# Designing a minibinder against ribosomal protein bS6

The target, small ribosomal subunit protein bS6 from the PVC group: MTSYDAMIILTLPVTEQTLEEKLDKIRAEIEKLGGTVGQITRLGRQSFARPLQKQDAGFYVLITFDMAPAKIVTLRERLKLNQDVFRAQVTLAAATPNEVAQKTVQPAPAKATNPA

The 93-residue starting binder: SKYLEEFEKDRKKVEEKAKEYGIKFDVEGDDEGEIEIDGELGDSGMFLIYLLYVLKRYRKAIKKMKSEEAIMQVVKRLRRLIRRFERMEREEQ

Folding the sequences together gives this model.
């Protein structure tokens, strides 16, 4: 299990109610692949600096989650098929400030088990 | 601390890139203020927005840190993300 951050652009329009519905679908996709959703952060709406057709923005969310690395390719593919998702980037999660602020705790005995 | 100076140099580098991409954000604010995003996106642009969010979190935390080791770790992690952004940028050219 490895921690990831997903930066997701949701298609507009987004209301309070439709945002929850869109996020619930993404959570279910993660859970279907054996993942566990952690924090969801709403980053806000993005406007384009220059005119495009009628399309002017998307709604950005950041989702932190745990998942087996072998499943990430499948997750990316499923997010591409989700009509609520305009774009998604999945990267290894950045350490939280608490994790950085703590001195190195003794080597993690079980969670960092090497496959050796 | 010299690691705080290195953090500020890296922060300014990321802010300069954000301006080039048309991304407006307030990393210096310490309130719960939102990041305002106004720009065109490719893969590197999306990662830059992620990097700006991480930078804001790290800046808020580093102000409270007392350990030089912890500050150094923040600088190292931020640099890793910056190098990844730069690779993505080059691949898009």
């Amino acid at each position: 299990m490895t921690s990831y951050d997903a930066m997701i652009i949701l298609t507009l329009p987004v209301t309070e109610q439709t945002l929850e519905e869109k996020l619930d679908k993404i959570r279910a996709e993660i859970e279907k692949l054996g993942g566990t959703v952690g924090q969801i952060t709403r980053l806000g709406r993005q406007s384009f600096a220059r005119p495009l057709q009628k399309q002017d923005a998307g709604f950005y969310v950041l989702i932190t989650f745990d998942m087996a690395p072998a499943k990430i390719v499948t997750l990316r593919e499923r997010l591409k098929l989700n009509q609520d998702v305009f774009r998604a980037q999945v990267t290894l999660a950045a350490a939280t400030p608490n994790e950085v602020a703590q001195k190195t705790v003794q080597p993690a005995p079980a969670k960092a088990t090497n496959p050796a | 601390s010299k690691y705080l100076e290195e953090f500020e140099k890296d922060r300014k580098k990321v802010e300069e890139k954000a301006k080039e991409y048309g991304i407006k954000f307030d990393v210096e604010g310490d309130d719960e203020g939102e990041i305002e995003i106004d720009g065109e996106l490719g893969d590197s642009g999306m990662f830059l927005i992620y990097l700006l969010y991480v930078l804001k979190r790290y800046r808020k935390a580093i102000k409270k840190m007392k350990s030089e080791e912890a500050i150094m770790q923040v600088v190292k992690r931020l640099r890793r993300l910056i190098r990844r952004f730069e690779r993505m940028e080059r691949e898009e050219q």

The site is a face of the target's sheet, including Met7, Tyr60, Leu62 and Gln89, with neighboring loops and a helix bearing Pro97 and Val100. The binder meets it with a loop and its second and third helices. All structures and effects here come from computer predictions of the interface, not from measurement. Each round is compared with the reference, the best design so far, which is initially the starting binder.

1. What does K2E do in the binder's first helix? It is predicted to be neutral. Neither lysine nor glutamate makes lasting contact with the target, which probably explains why the charge reversal goes unnoticed. The reference stays.

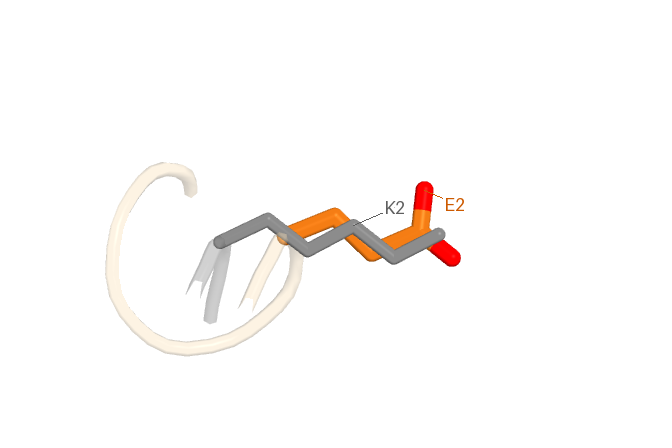
K2E, with no target residue near enough to draw; close-ups show old side chains in gray, new ones in orange and target residues in blue. Throughout, dashed lines are the polar contacts of just the one model drawn; the text goes by what most predictions agree on, which may be fewer bonds.

2. How does E40D+E69G fare? Predicted binding is about the same, and neither swap is kept. In the binder's loop, Glu40 forms a salt bridge with target Arg50, whereas the shorter Asp40 pairs with target Arg87 and touches Leu52. One ion pair may simply replace another. In the third helix, Gly69 gives up only a faint contact with target Thr104.

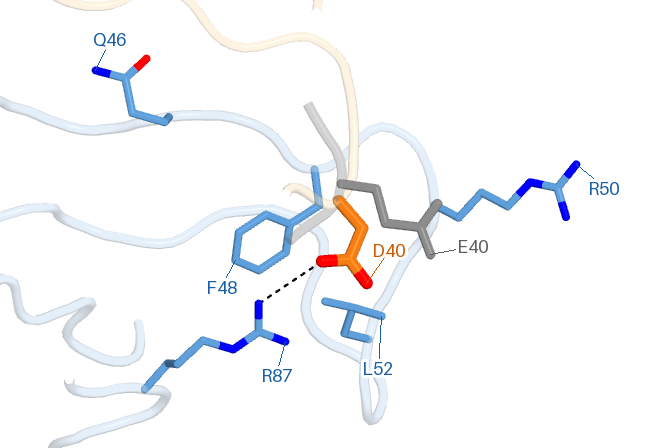
E40D with target Arg50, Leu52 and Arg87.

3. What follows from F47T+I49L in the second helix? The pair is predicted to impair binding and is dropped. Thr47 keeps the backbone hydrogen bond to target Gln89 and adds another, but loses Phe47's contact with target Thr91. Leu49 touches target Met7 as well as Tyr60, and the binder shifts position. Losing the aromatic ring may matter, though the swaps cannot be separated.

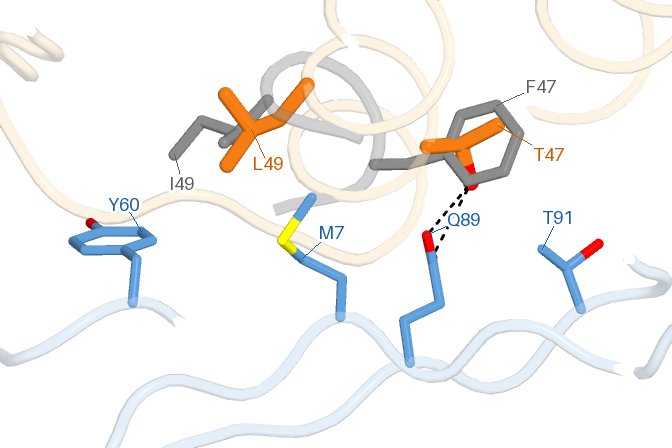
F47T+I49L with target Met7, Tyr60, Gln89 and Thr91.

4. What is the effect of Y50M, in the same helix? It is predicted to be deleterious, so Tyr50 stays. The tyrosine lies against target Asp5, Met7 and Leu62, and hydrogen-bonds to Asp5 and the backbone of Ala94. With methionine, the model finds no reliable placement for the binder, plausibly because both the ring and its hydroxyl are gone.

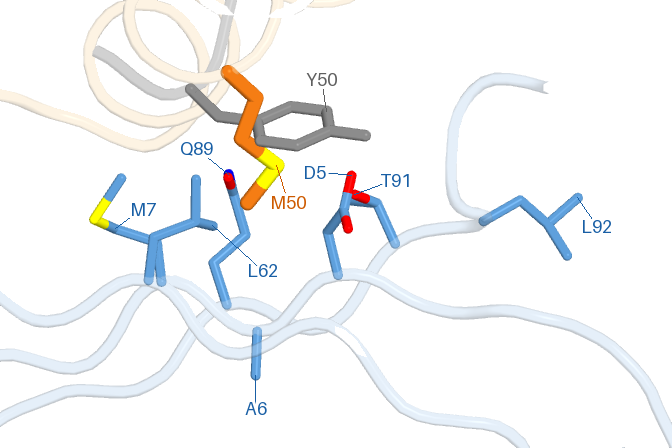
Y50M with target Asp5, Met7 and Leu62.

5. Does D38Y change anything? This loop swap is predicted to be neutral and is not adopted. Aspartate and tyrosine alike only graze target Ala49, so the ring seems to find little to cover.

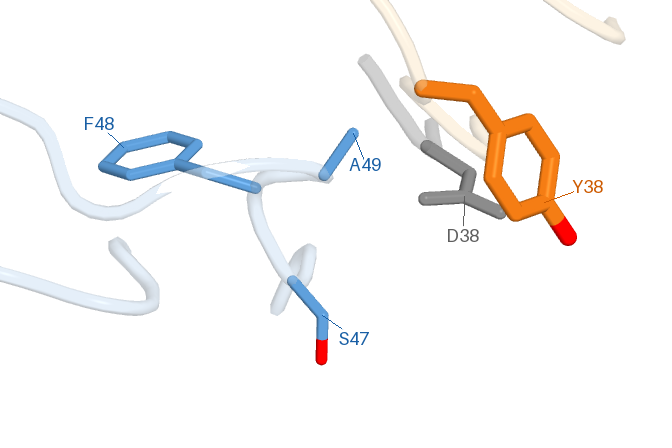
D38Y with target Ser47, Phe48 and Ala49.

6. What about I35K, in the same loop? Predicted binding hardly changes, and the reference stands. Ile35 only brushes target Leu43, and Lys35 only brushes target Ser47. The binder shifts, and its Ile37 leaves target Tyr60. In this design, position 35 appears to contribute little.

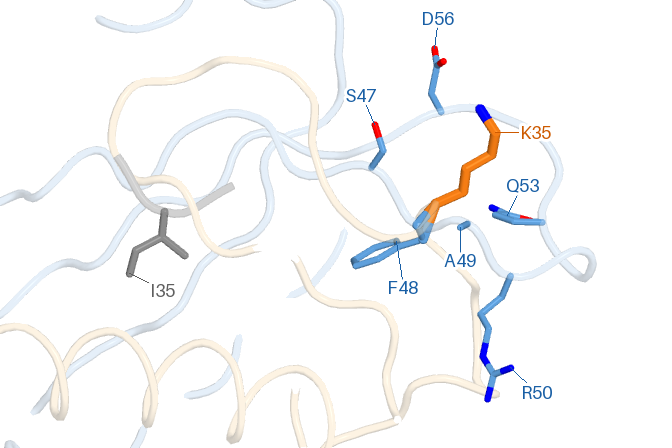
I35K with target Ser47, Phe48 and Ala49, the old binder overlaid on the new pose.

7. How does the second helix respond to S44Y+I49Y? The pair is predicted to impair binding and is discarded. Ser44 has no regular target partner, while Ile49 rests against target Tyr60. The variant cannot be placed with confidence. Crowding at position 49 is one possible cause, but either tyrosine could be responsible.

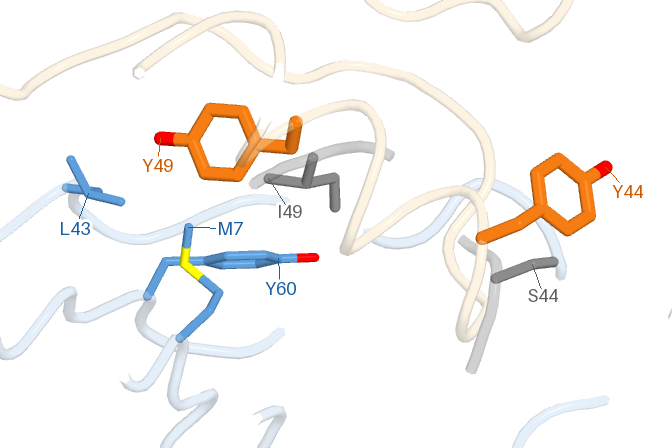
S44Y+I49Y with target Met7, Leu43 and Tyr60.

8. What comes of I37G+Q73F+R77N? Together they are predicted to improve binding, and all three enter the reference. Gly37 gives up isoleucine's packing against target Gln46 and Tyr60, but its backbone hydrogen-bonds to Gln46 and to the backbone of Ser47. Glycine may let the loop approach more closely. In the third helix, Phe73 offers target Val100 a more hydrophobic partner than glutamine, while Asn77 remains marginal. No single swap can take the credit.

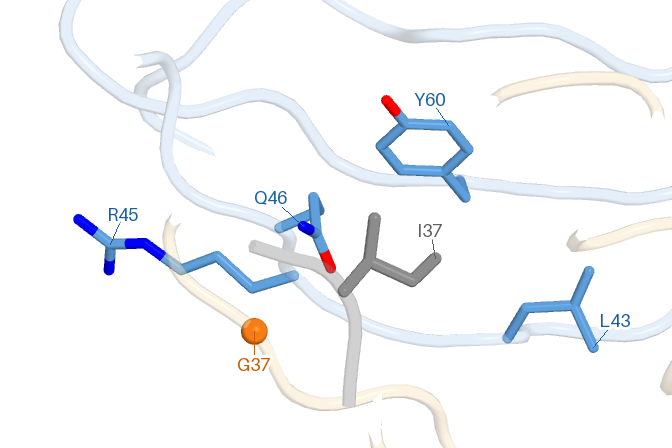
I37G with target Leu43, Arg45, Gln46 and Tyr60.

9. What does G42S do, just before the second helix? It is predicted to be beneficial and is carried forward. Like glycine, Ser42 only skims target Arg87. The changes lie elsewhere: binder Gly39 gains a backbone hydrogen bond with target Ser47 and binder Leu41 settles against Arg87, although binder Ile49 loses target Met7. Serine, being less flexible, may steady the loop.

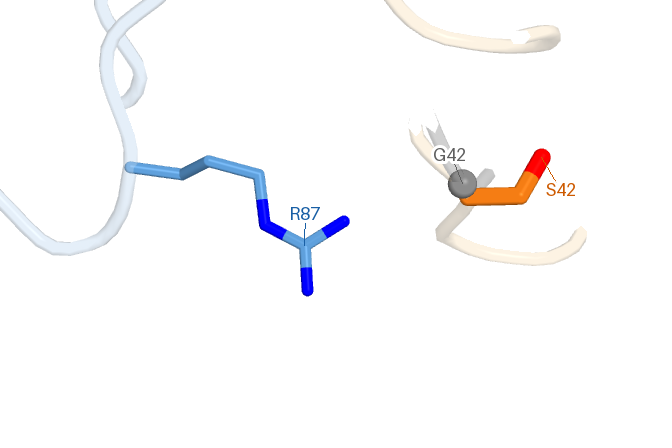
G42S with target Arg87.

10. How does L41N+M46F+F47R compare? It is predicted to impair binding severely and is rejected. Binder Leu41 nestles among target Phe48, Leu52, Phe86 and Arg87, of which Asn41 retains only Leu52. Phe46 keeps most of methionine's contacts, and Arg47 still bonds to target Gln89 through its backbone. Binder Gly39 and Asp43 lose backbone hydrogen bonds to target Ser47 and Gln89, respectively. A polar residue in leucine's largely hydrophobic niche is a likely culprit, but is not tested alone.

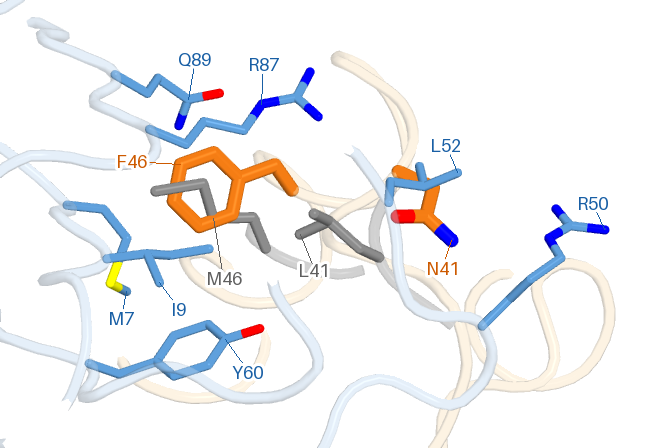
L41N and M46F with target Met7, Ile9, Leu52, Tyr60 and Arg87.

11. Does R57S matter in the second helix? It is predicted to be neutral, and the reference is unchanged. Both residues sit at the fringe of target Pro97, suggesting that arginine's length and charge add little.

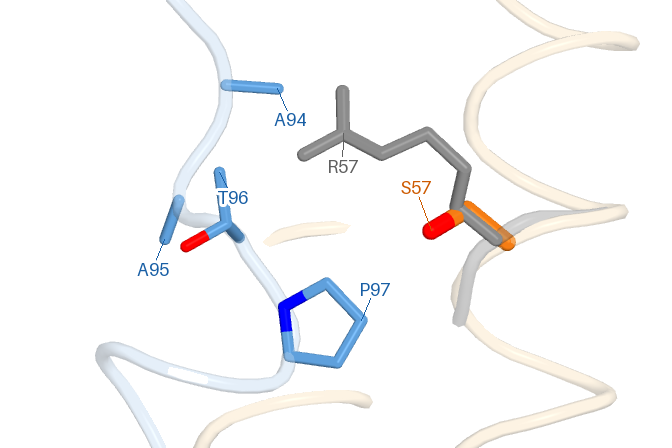
R57S with target Ala94, Ala95, Thr96 and Pro97.

12. What happens with I23R, in an earlier binder loop? It is predicted to be strongly deleterious and is left behind. Arg23 hydrogen-bonds to target Gln46, which Ile23 scarcely reaches. However, binder Ile35, now well engaged in the reference, loses its backbone bond with target Leu43 and its contacts with Gln46 and Tyr60. The new bond seems to come at the cost of dislodging the neighboring loop.

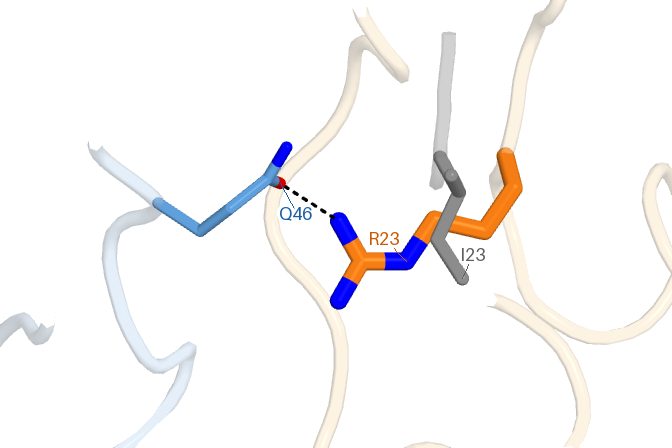
I23R with target Gln46.

13. What does D38E+R57Q bring? The pair is predicted to improve binding and becomes part of the reference. Asp38 merely grazes target Ser47, whereas the longer Glu38 lies against both Ser47 and Ala49. Gln57, like arginine, stays at the edge of target Pro97. Binder Ile35 gains contact with target Arg45, and binder Phe73 loses target Ala95. The contacts point toward Glu38, although its effect is not isolated.

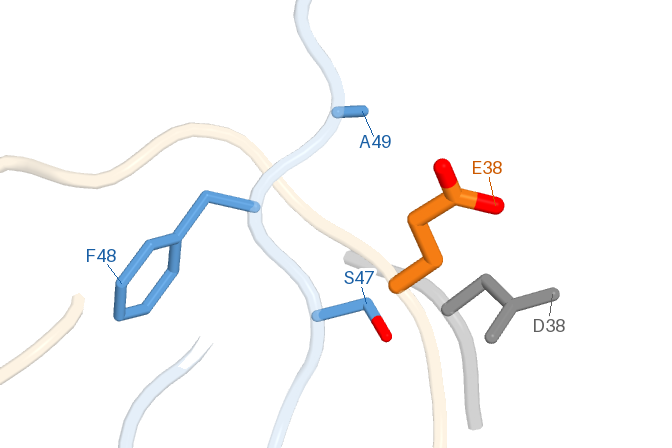
D38E with target Ser47, Phe48 and Ala49.

14. What is the result of E40Y+Y50F? A large loss of binding is predicted, with no dependable placement of the binder, so both are dropped. Glu40 has no consistent target partner in this reference. Phe50 retains the ring but lacks the hydroxyl needed for hydrogen bonds to target Asp5 and Ala94. Together with round 4, this suggests that the hydroxyl matters, though Tyr40 may share the blame.

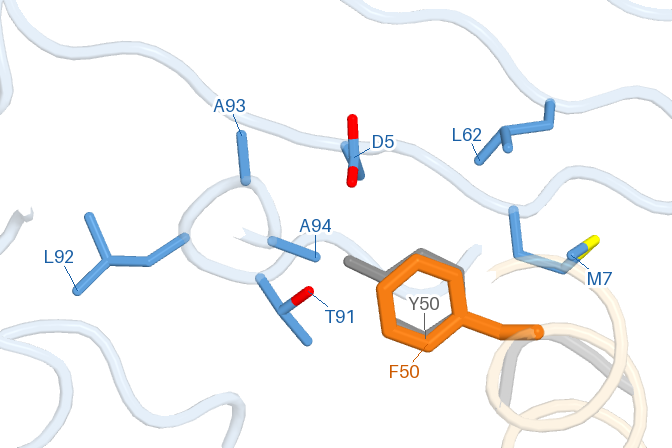
Y50F with target Asp5, Met7, Leu62 and Ala94, the variant overlaid on the earlier design's pose.

15. How does the loop respond to I35V? The swap is predicted to be neutral, and isoleucine stays. Val35 preserves the backbone hydrogen bond with target Leu43 and the contacts with Gly44 and Tyr60, trading Arg45 for Leu43 and Gln46. A smaller branched hydrophobic residue apparently does the same job.

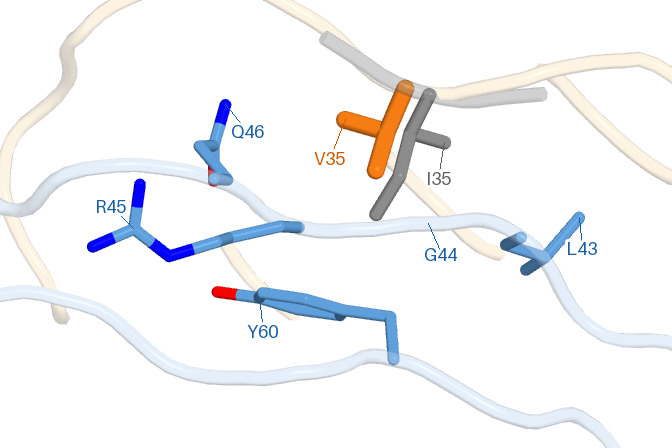
I35V with target Leu43, Gly44, Arg45, Gln46 and Tyr60.

16. What does G45H do in the second helix? It is predicted to be beneficial and joins the reference. Glycine makes no lasting contact, while His45 leans against target Gln46, which also gains hydrogen bonds from the backbones of binder Gly22 and Gly37. Binder Leu41 reaches target Ile9, though binder Met46 loses target Ile8. Histidine may fill a gap and hold Gln46 in place, and replacing glycine may also firm up the helix.

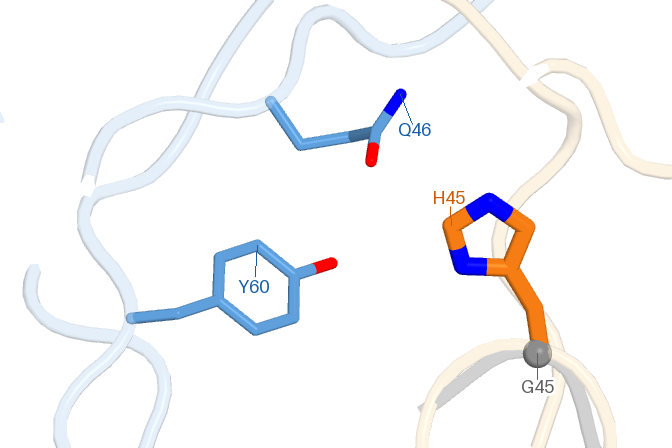
G45H with target Gln46 and Tyr60.

17. What follows from I35E+G39L? These loop swaps are predicted to impair binding sharply and are not kept. Glu35 loses all of isoleucine's contacts, including the backbone bond with target Leu43. Leu39 touches target Gln46 and keeps the backbone bond with Ala49, but not with Ser47. Binder Gly22 and Gly37 lose their hydrogen bonds to the target, which binder Phe47's new contact with target Thr91 seems unable to offset. Either charge at 35 or bulk at 39 could unseat the loop.

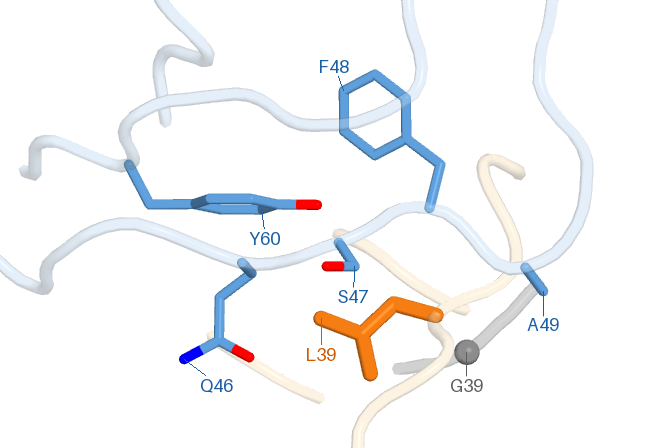
G39L with target Gln46, Ser47, Ala49 and Tyr60.

18. What about I35P alone? It is predicted to be highly deleterious, and the reference holds. Pro35 makes a backbone hydrogen bond to target Gln46, but isoleucine's packing and its bond with target Leu43 disappear, as do the bonds from binder Gly22 and Gly37. Binder Tyr50 and Arg84 do gain contacts with target Thr91. Proline is rigid and has no backbone NH, so it probably disrupts a pairing that was not yet present when lysine was tolerated in round 6.

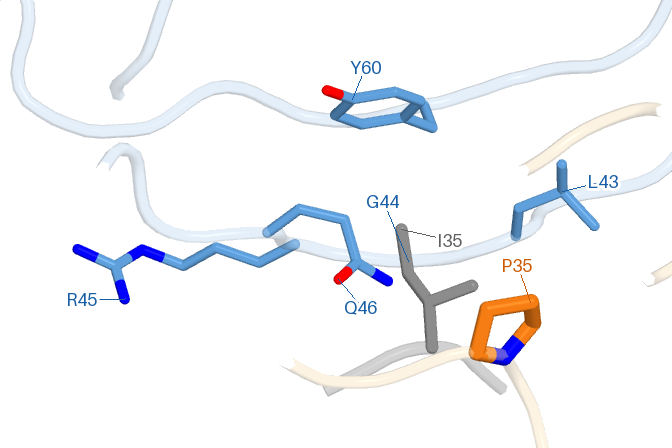
I35P with target Leu43, Gly44, Arg45, Gln46 and Tyr60.

19. Does A61L make a difference in the second helix? It is predicted to be neutral and is not adopted. Both side chains rest against target Pro97, and with leucine present binder Gln57 loses its contact there. The extra bulk may just replace one contact with another.

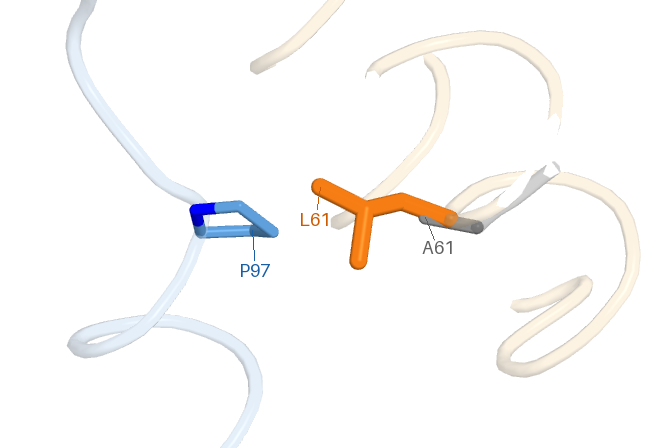
A61L with target Pro97.

The best design comes from round 16. It carries I37G+D38E+G42S+G45H+R57Q+Q73F+R77N, has a confidently modeled interface and is predicted to bind far better than the starting binder.

Its sequence: SKYLEEFEKDRKKVEEKAKEYGIKFDVEGDDEGEIEGEGELSDSHMFLIYLLYVLKQYRKAIKKMKSEEAIMFVVKNLRRLIRRFERMEREEQ

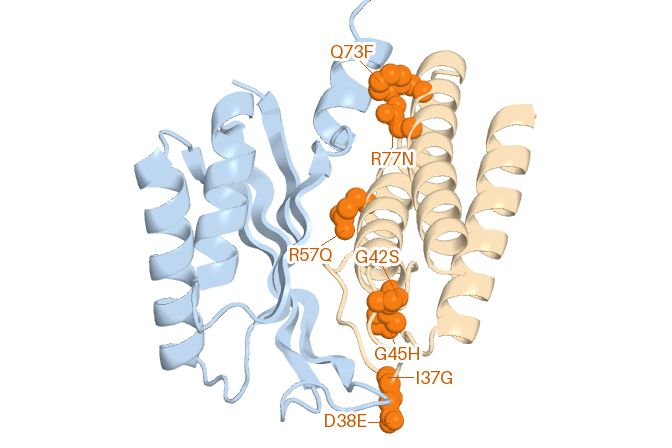
The final complex, with the target in pale blue, the binder in pale orange and side chains that differ from the start as orange spheres.

What does this target want from a binder? The predictions favor a loop that pairs its backbone with target Leu43, Ser47 and Ala49. That goes with isoleucine or valine at binder position 35, glycines at 37 and 39, glutamate at 38 and serine at 42, plus histidine at 45 against target Gln46. Of the swaps carried forward, only G42S and G45H show a predicted benefit on their own.

Across the sheet, the favored design places hydrophobic Leu41 among target Ile9, Phe48, Leu52 and Phe86, and Met46 and Ile49 over target Met7. Binder Tyr50 supplies both a ring and a hydroxyl near target Asp5, with Tyr53 covering target Thr41, Leu43 and Leu62. Binder Phe73 and Val74 give target Val100 a nonpolar surface.

The predictions argue against methionine at binder position 50, arginine at 23 and, once the loop is paired, proline at 35. With less certainty, because these swaps come in groups, they also disfavor phenylalanine at 50, a polar residue at 41, glutamate at 35, bulk at 39 and replacing Phe47 or Ile49. The single swaps tried at 2, 57 and 61 make little predicted difference, and a new contact is a poor bargain when it costs the loop its backbone hydrogen bonds.